The target was exoribonuclease R from Bacillota.

Target sequence: MQAVLNATEARKNWSEFIDDVAQNKPQFISRNNRDPFLSINMNQTKVILSKHTFNFEYEIEEDDTVTAGLEGFDLFVNAETKEQAIRELAIELVEYATEYYDNIQLYYNAPNRRDHLPFVLNVLLQEDLDGVINLIDADK

Starting minibinder sequence: MSTLRERVRRQLELYIRRAEVNGDRKLLAFFAQAEADGIDPYELAENGSSKEWVEFVRAARRA

Predicted structure:
Amino acid sequence: MQAVLNATEARKNWSEFIDDVAQNKPQFISRNNRDPFLSINMNQTKVILSKHTFNFEYEIEEDDTVTAGLEGFDLFVNAETKEQAIRELAIELVEYATEYYDNIQLYYNAPNRRDHLPFVLNVLLQEDLDGVINLIDADK
Amino acid sequence: MSTLRERVRRQLELYIRRAEVNGDRKLLAFFAQAEADGIDPYELAENGSSKEWVEFVRAARRA
Repeated sequence: MQAVLNATEARKNWSEFIDDVAQNKPQFISRNNRDPFLSINMNQTKVILSKHTFNFEYEIEEDDTVTAGLEGFDLFVNAETKEQAIRELAIELVEYATEYYDNIQLYYNAPNRRDHLPFVLNVLLQEDLDGVINLIDADK
Repeated sequence: MSTLRERVRRQLELYIRRAEVNGDRKLLAFFAQAEADGIDPYELAENGSSKEWVEFVRAARRA
């Protein structure tokens, strides 16, 4: 069990605390021995979340358009090509992840949506839409 | 595991239930406009293609 830092001590030594976290030492911290949390830098967070990717599923319609979705999510698109469908799903993912995060109490506590959190965070930490597209595994 | 087609249909049926059973005012307004435009959600759920279901569900979500 890792020791947990007192929040008051972290505030008193804020620069040192920040430098430790930035230099790859995650810090366990709590306030009054309640609700401990982990401070961890973004590069380490990207590694932790890196496997939270999406499995692309699709069907070809009679008019040769593509109907597609992501396994485990209720996001669906229809597009002229597989590549367009992937791009539209990435846009839908950004919208979903933003809504989830902006309404965290509603989504995190909803049935069947709690386990979406690491995937949502992985979407939100991408710099642009191409990053989100790269999270969609279409090699099947 | 449910097929993609089954999952899309289930999503459409969920929106119909939210409008009709739960009285979701935004969805009821959306359905009224769809019906004015010639789209009957019940007929769509019974006879539609996956493409048509996806198009309807995406429009309903953004309403």

All structures and outcomes here came from computed predictions, not from measurements of binding.

The first mutant changed Arg5 to Lys in the binder's first helix and was predicted to bind more tightly. Arginine had only grazed target Glu59, whereas lysine lay against it and formed salt bridges with both Glu59 and Glu61, probably because its charge was better placed beside this acidic strand. Binder Ser2 and Ser50 gained hydrogen bonds to target Glu59 and Glu61, respectively, while binder Lys51 lost a backbone hydrogen bond to the latter. Binder Arg61 traded a hydrogen bond to the backbone of target Asp74 for contact with neighboring Leu75. This mutant became the current lead.

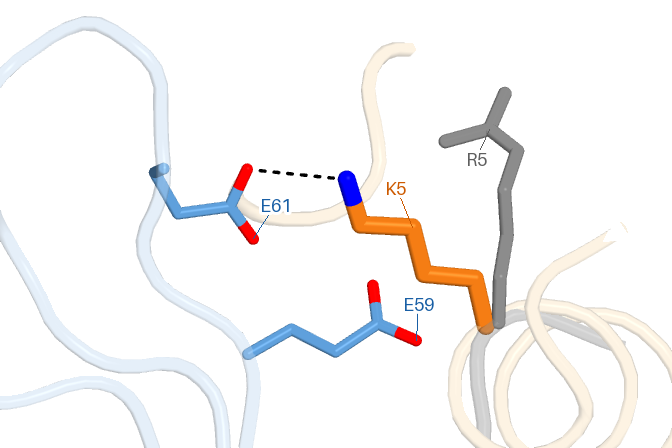
Binder Arg5 to Lys, with the old side chain in gray, the new one in orange, and target Glu59 and Glu61 in blue. Dashes in these pictures mark polar contacts in a single prediction; the text goes by what most predictions agree on, which may be fewer bonds.

Changing Ser50 to Ala in the binder's fourth helix left predicted binding about the same. Without the hydroxyl, the hydrogen bond to target Glu61 gave way to a faint contact, which suggested that this bond contributed little. Serine was kept.

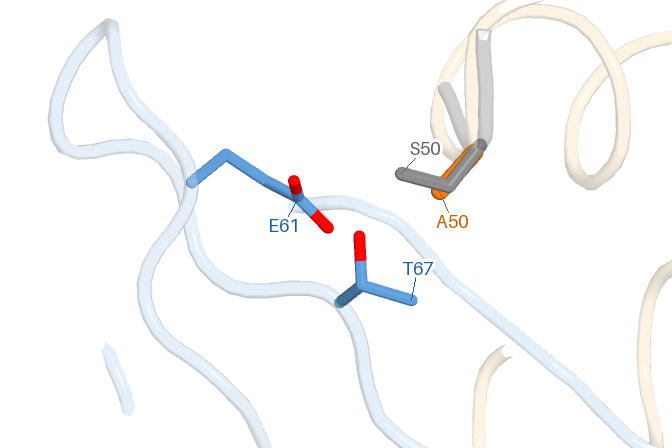
Binder Ser50 to Ala, with target Glu61 and Thr67.

A mutant combining Ser2 to Lys, Lys5 to Tyr and Val57 to Ala was a far poorer predicted binder than the current lead. None of the new side chains held a stable contact. The hydrogen bond to target Glu59 and the salt bridges to Glu59 and Glu61 disappeared, and target Phe76 lost touch with both binder Gln11 and position 57 in the fourth helix. This mutant alone could not apportion the damage.

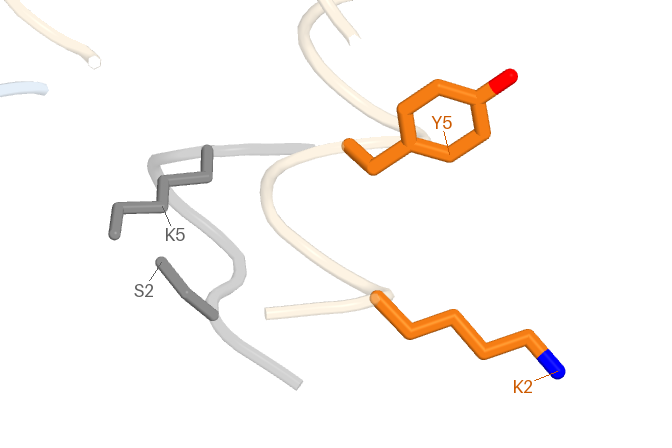
Binder Lys5 to Tyr and Ser2 to Lys, with the old binder laid onto the new pose and no target residue close enough to draw.

The mutation Ser49 to Thr, in the binder loop before the fourth helix, made no appreciable difference by the score. Neither residue engaged the target steadily, so the extra methyl group presumably had nothing to act on. It was not adopted.

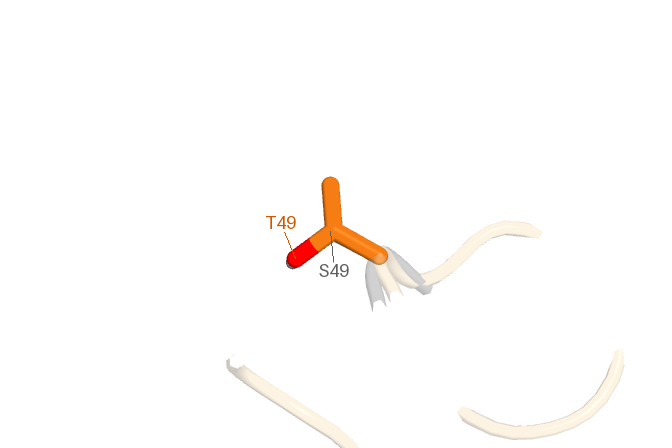
Binder Ser49 to Thr, with no target residue near enough to show.

With Glu46 to Arg in its third helix, the binder was predicted to bind about as tightly as before. Added positive charge might suit an acidic partner, but neither side chain made a lasting contact with it. The current lead stood.

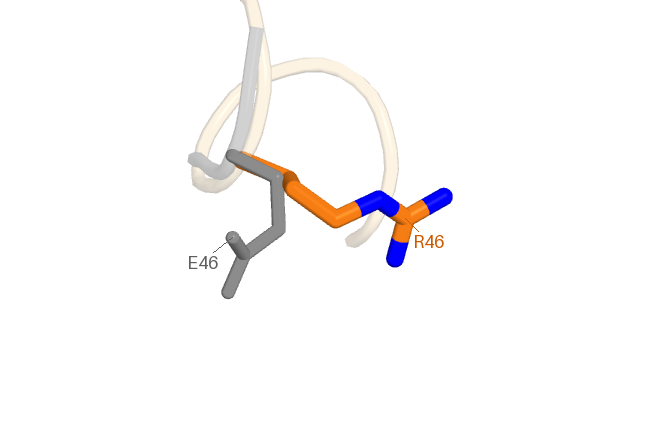
Binder Glu46 to Arg, with no target residue within drawing range.

Together, Lys5 to Arg, Gln11 to Leu and Val57 to Leu gave a comparable predicted binder, which was not carried forward. Binder Arg5 made a backbone hydrogen bond to target Glu59 in place of the salt bridges. In the first helix, binder Leu11 rested against target Asp74 and Phe76 as glutamine had, while binder Leu57 found no regular partner. Binder Ser2 and Ser50 lost their hydrogen bonds and Arg58 its contact with target Phe76, but binder Lys51 regained its backbone bond to target Glu61. Gains may have offset losses, although the contacts did not establish how.

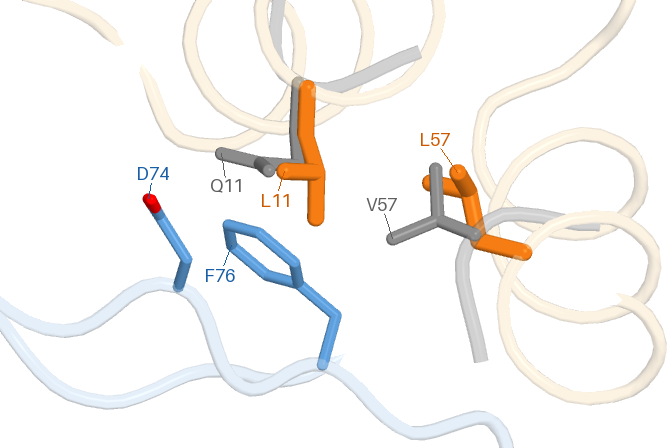
Binder Gln11 to Leu and Val57 to Leu, with target Asp74 and Phe76.

The mutant carrying Gln11 to His, Lys51 to His and Arg62 to Met was predicted to bind far more weakly. In the current lead, Gln11 touched target Asp74 and Phe76. From the binder's fourth helix, Lys51 paired with target Asp63, and Arg62 with target Glu92 and Glu95. Methionine and mostly neutral histidine would be poor substitutes in those salt bridges, but the mutant could not be placed reliably, and no single mutation could be blamed.

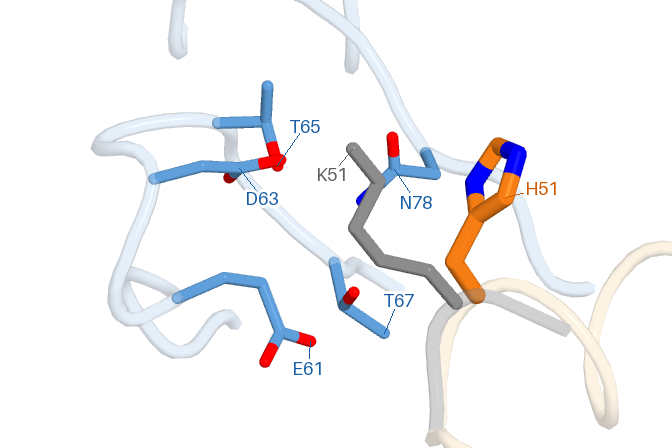
Binder Lys51 to His, with target Glu61, Asp63, Thr65, Thr67 and Asn78.

On its own, Ser2 to Lys in the binder's opening loop was inferior by the score. Lysine gave up serine's hydrogen bond to target Glu59 and found no replacement. Binder Lys5 also lost its contact and salt bridge with that glutamate, and a new backbone hydrogen bond between binder Leu4 and target Glu59 apparently did not compensate.

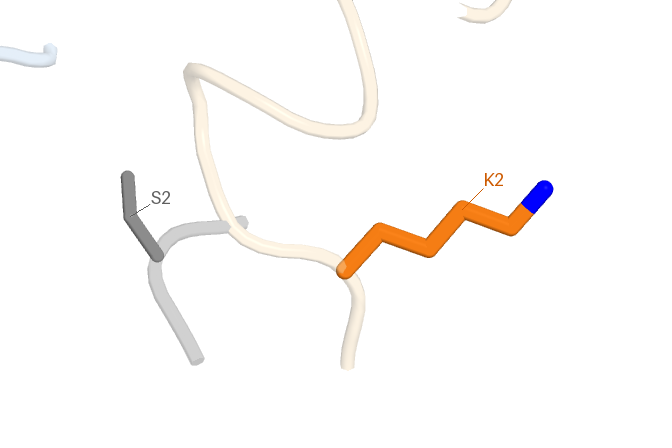
Binder Ser2 to Lys, with the old binder superimposed on the new pose and no target residue near enough to draw.

Replacing Val54 with Tyr in the fourth helix produced a much poorer predicted binder. Valine had nestled against target Phe76 and Val77, whereas the mutant had no dependable bound arrangement. The likely reason was size: a site that suited a compact hydrophobic group left little room for a phenol ring.

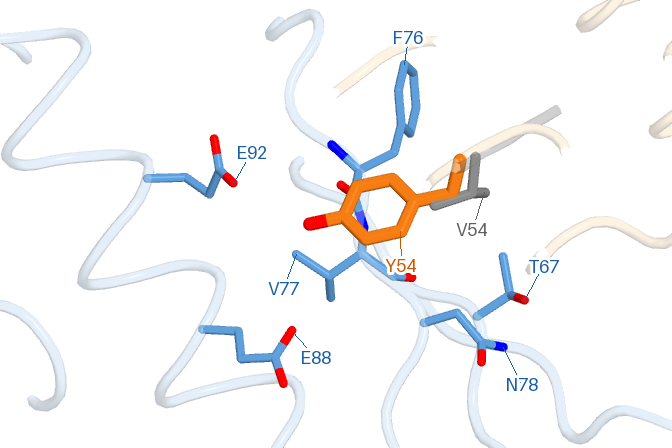
Binder Val54 to Tyr, laid onto the earlier design's pose, with target Thr67, Phe76, Val77, Asn78, Glu88 and Glu92.

The combination of Tyr15 to His, Val54 to Tyr and Arg61 to Trp was far inferior to the current lead by the score, and its placement was uncertain. Binder Tyr15, in the first helix, had made no persistent contact, while binder Arg61, in the fourth, had touched target Leu75 and paired with Glu92 and Glu95. Tyrosine at position 54 had already caused a large loss alone, so the effects of the other mutations remained unclear.

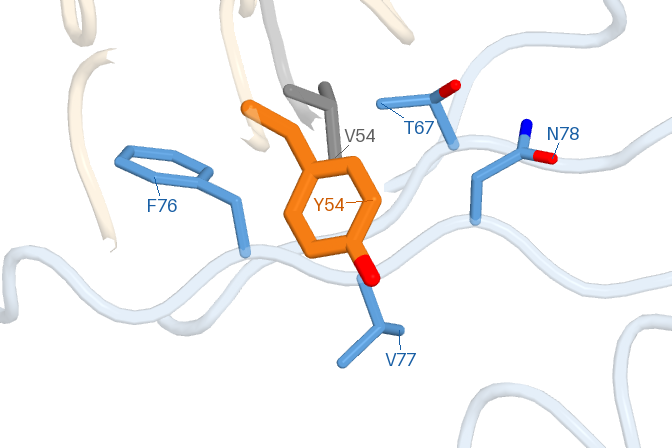
Binder Val54 to Tyr, with target Thr67, Phe76, Val77 and Asn78.

After the mutation Arg7 to Asn in the first helix, the binder was predicted to bind more weakly. Arginine had formed a salt bridge with target Glu57, hydrogen bonded to the backbone of target Leu70 and Phe73, and leaned on target Phe76. Asparagine kept only the Phe76 contact, probably because its short, neutral side chain lacked the reach and charge for the rest.

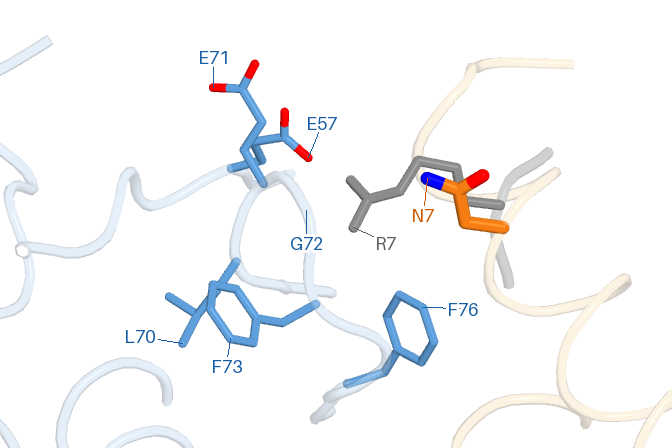
Binder Arg7 to Asn, with target Glu57, Leu70, Glu71, Gly72, Phe73 and Phe76.

The mutation Val57 to Ile in the fourth helix yielded a poorer predicted binder. Valine had merely brushed target Phe76, and isoleucine, though larger, made no consistent contact. So small a difference in contacts did not explain the result.

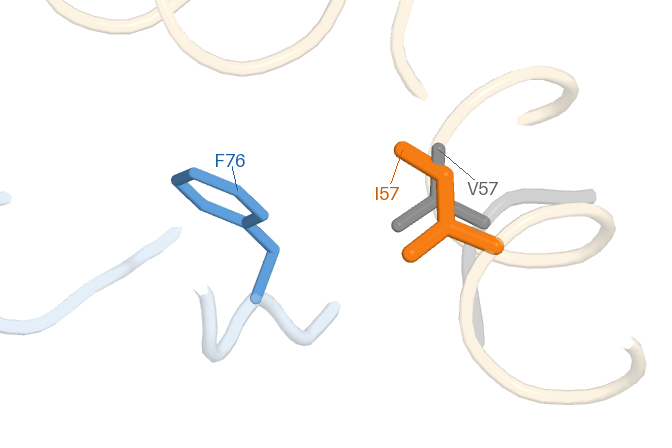
Binder Val57 to Ile, with target Phe76.

A mutant with Ser2 to Asp was predicted to bind more weakly than the current lead. The hydrogen bond to target Glu59 vanished, and binder Lys5 lost its salt bridges to target Glu59 and Glu61. Repulsion may have contributed, but lysine had also been unfavorable at position 2. Both results suggested that small, neutral serine helped hold this end of the binder against the acidic strand.

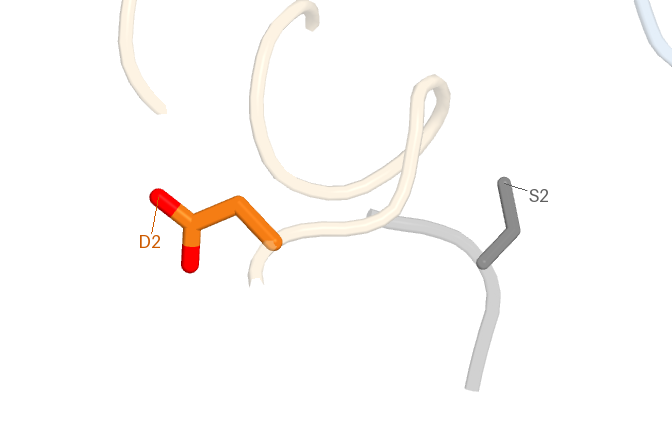
Binder Ser2 to Asp, with the old binder overlaid on the new pose and no target residue close enough to show.

Changing Lys26 to Arg in the binder's second helix left the score essentially unchanged. The mutation preserved the charge, and neither residue had a stable partner on the target. Lysine stayed.

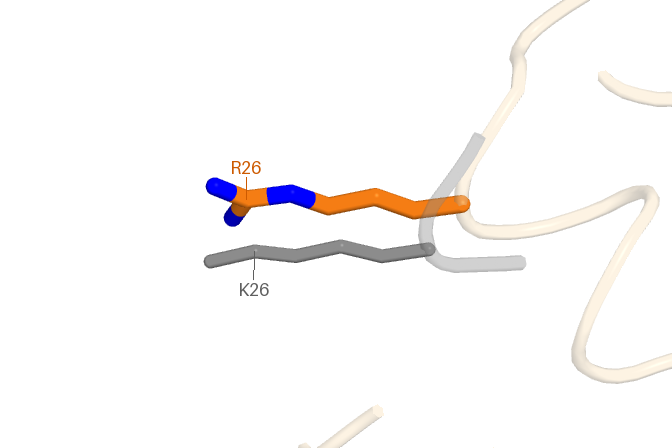
Binder Lys26 to Arg, with no target residue close enough to appear.

The Arg61 to Leu mutant was inferior by the score. Arginine had lain against target Leu75 and formed salt bridges with target Glu92 and Glu95, whereas leucine only skimmed Leu75 and Glu92. This acidic helix seemed to favor a long, positive side chain. Binder Arg18 also came near target Arg113, possibly adding repulsion.

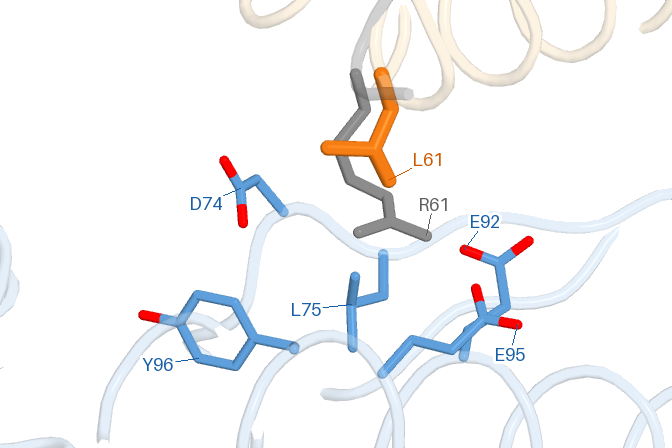
Binder Arg61 to Leu, with target Asp74, Leu75, Glu92, Glu95 and Tyr96.

With Lys51 to Tyr, the design became a poorer predicted binder. Tyrosine retained the contact with target Asn78 but lost both the contact with Glu61 and the salt bridge to Asp63. A neutral ring apparently could not replace a flexible, positive side chain beside these target carboxylates.

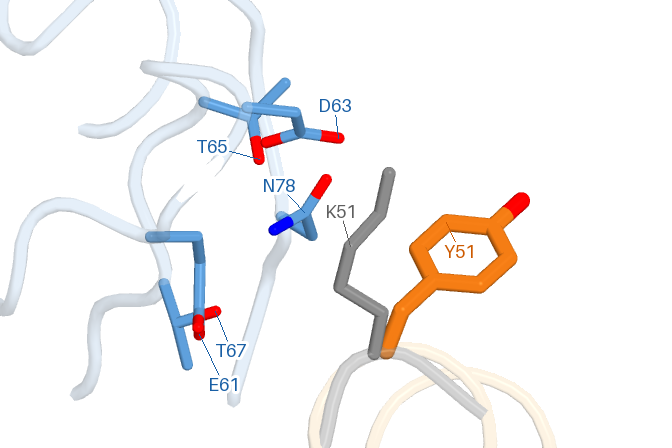
Binder Lys51 to Tyr, with target Glu61, Asp63, Thr65, Thr67 and Asn78.

The mutant bearing only Lys5 to Tyr was predicted to bind more weakly. Its ring lay against target Glu59, Glu61 and Thr67, and it hydrogen bonded to Glu61, but lysine's salt bridges were gone. Well-placed charge appeared to be worth more here than broader contact.

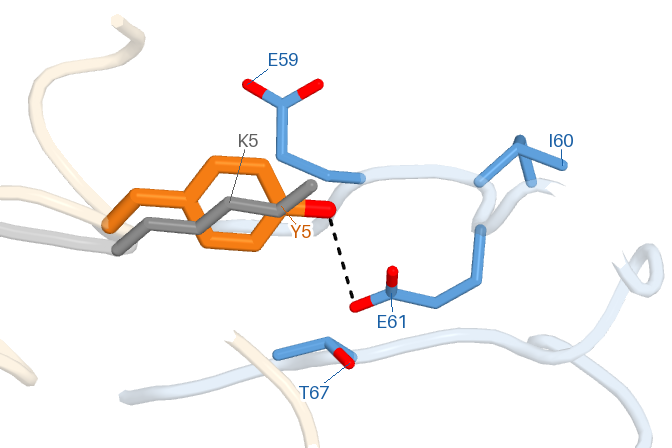
Binder Lys5 to Tyr, with target Glu59, Ile60, Glu61 and Thr67.

Combining Val8 to Ile, Tyr42 to Arg and Ala59 to Gly gave a better predicted binder, which became the current lead. In the binder's first helix, Ile8 sat against target Phe76 as valine had. Binder positions 42 and 59, in the third and fourth helices, made no sustained contact before or after. Isoleucine may have covered the ring more fully, and arginine may have complemented the target's negative charge from a distance, but no mutation was tested alone and the contacts did not settle the cause.

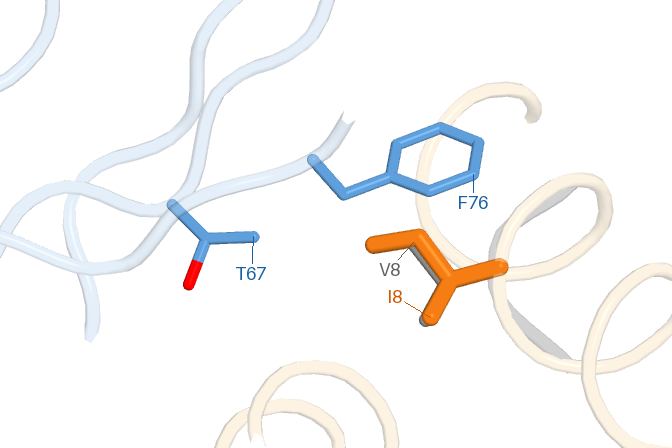
Binder Val8 to Ile, with target Thr67 and Phe76.

Against this new lead, a mutant with Leu4 to Arg, Arg7 to Phe and Val54 to Tyr was predicted to bind far more weakly. No trustworthy complex emerged. Binder Leu4, in the first helix, had fitted among target Tyr58, Thr67, Ala68 and Phe76, where a charge would probably be hard to bury. Phenylalanine could not supply the polar bonds of binder Arg7, and tyrosine at position 54 had been damaging alone. Their separate shares were unresolved.

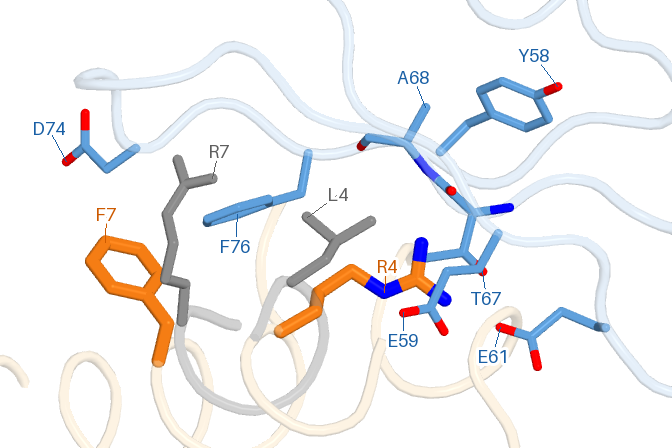
Binder Leu4 to Arg and Arg7 to Phe, laid onto the earlier design's pose, with target Tyr58, Glu59, Glu61, Thr67, Ala68, Asp74 and Phe76.

The best design overall carried Arg5 to Lys, Val8 to Ile, Tyr42 to Arg and Ala59 to Gly. It was far superior to the starting design by the score, and its interface was predicted with confidence.

Final sequence: MSTLKERIRRQLELYIRRAEVNGDRKLLAFFAQAEADGIDPRELAENGSSKEWVEFVRGARRA

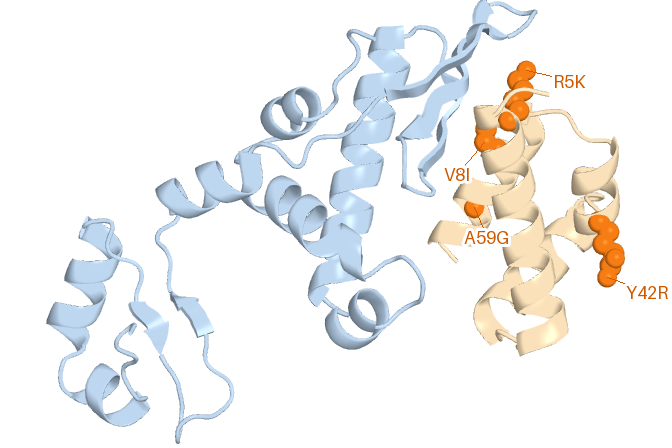
The whole final complex, with the target in pale blue, the binder in pale orange, and side chains that differ from the start as orange spheres.

The predictions favored a binder whose first and fourth helices enclosed target Phe76 with aliphatic side chains and met the surrounding acids with positive ones. Binder Leu4, Ile8 and Val54 formed the hydrophobic center, with Gln11 alongside. Around it, binder Lys5 paired with target Glu59 and Glu61, binder Arg7 with target Glu57 and nearby backbone, and binder Lys51 with target Asp63. Binder Arg58 and Arg62 engaged the target helix bearing Glu88, Glu92 and Glu95. Arginine was also preferred to leucine at binder position 61, although in the final model it retained only its contact with target Leu75.

Among the binder's other preferences were serine over either charge at position 2 and valine over isoleucine at 57. The predictions argued against neutral replacements at positions 5, 7, 51 and 61, and most strongly against a bulky ring at 54. Single mutations away from the interface changed little, and extra positive charge was not enough by itself: it was most clearly favored where it could reach a target carboxylate.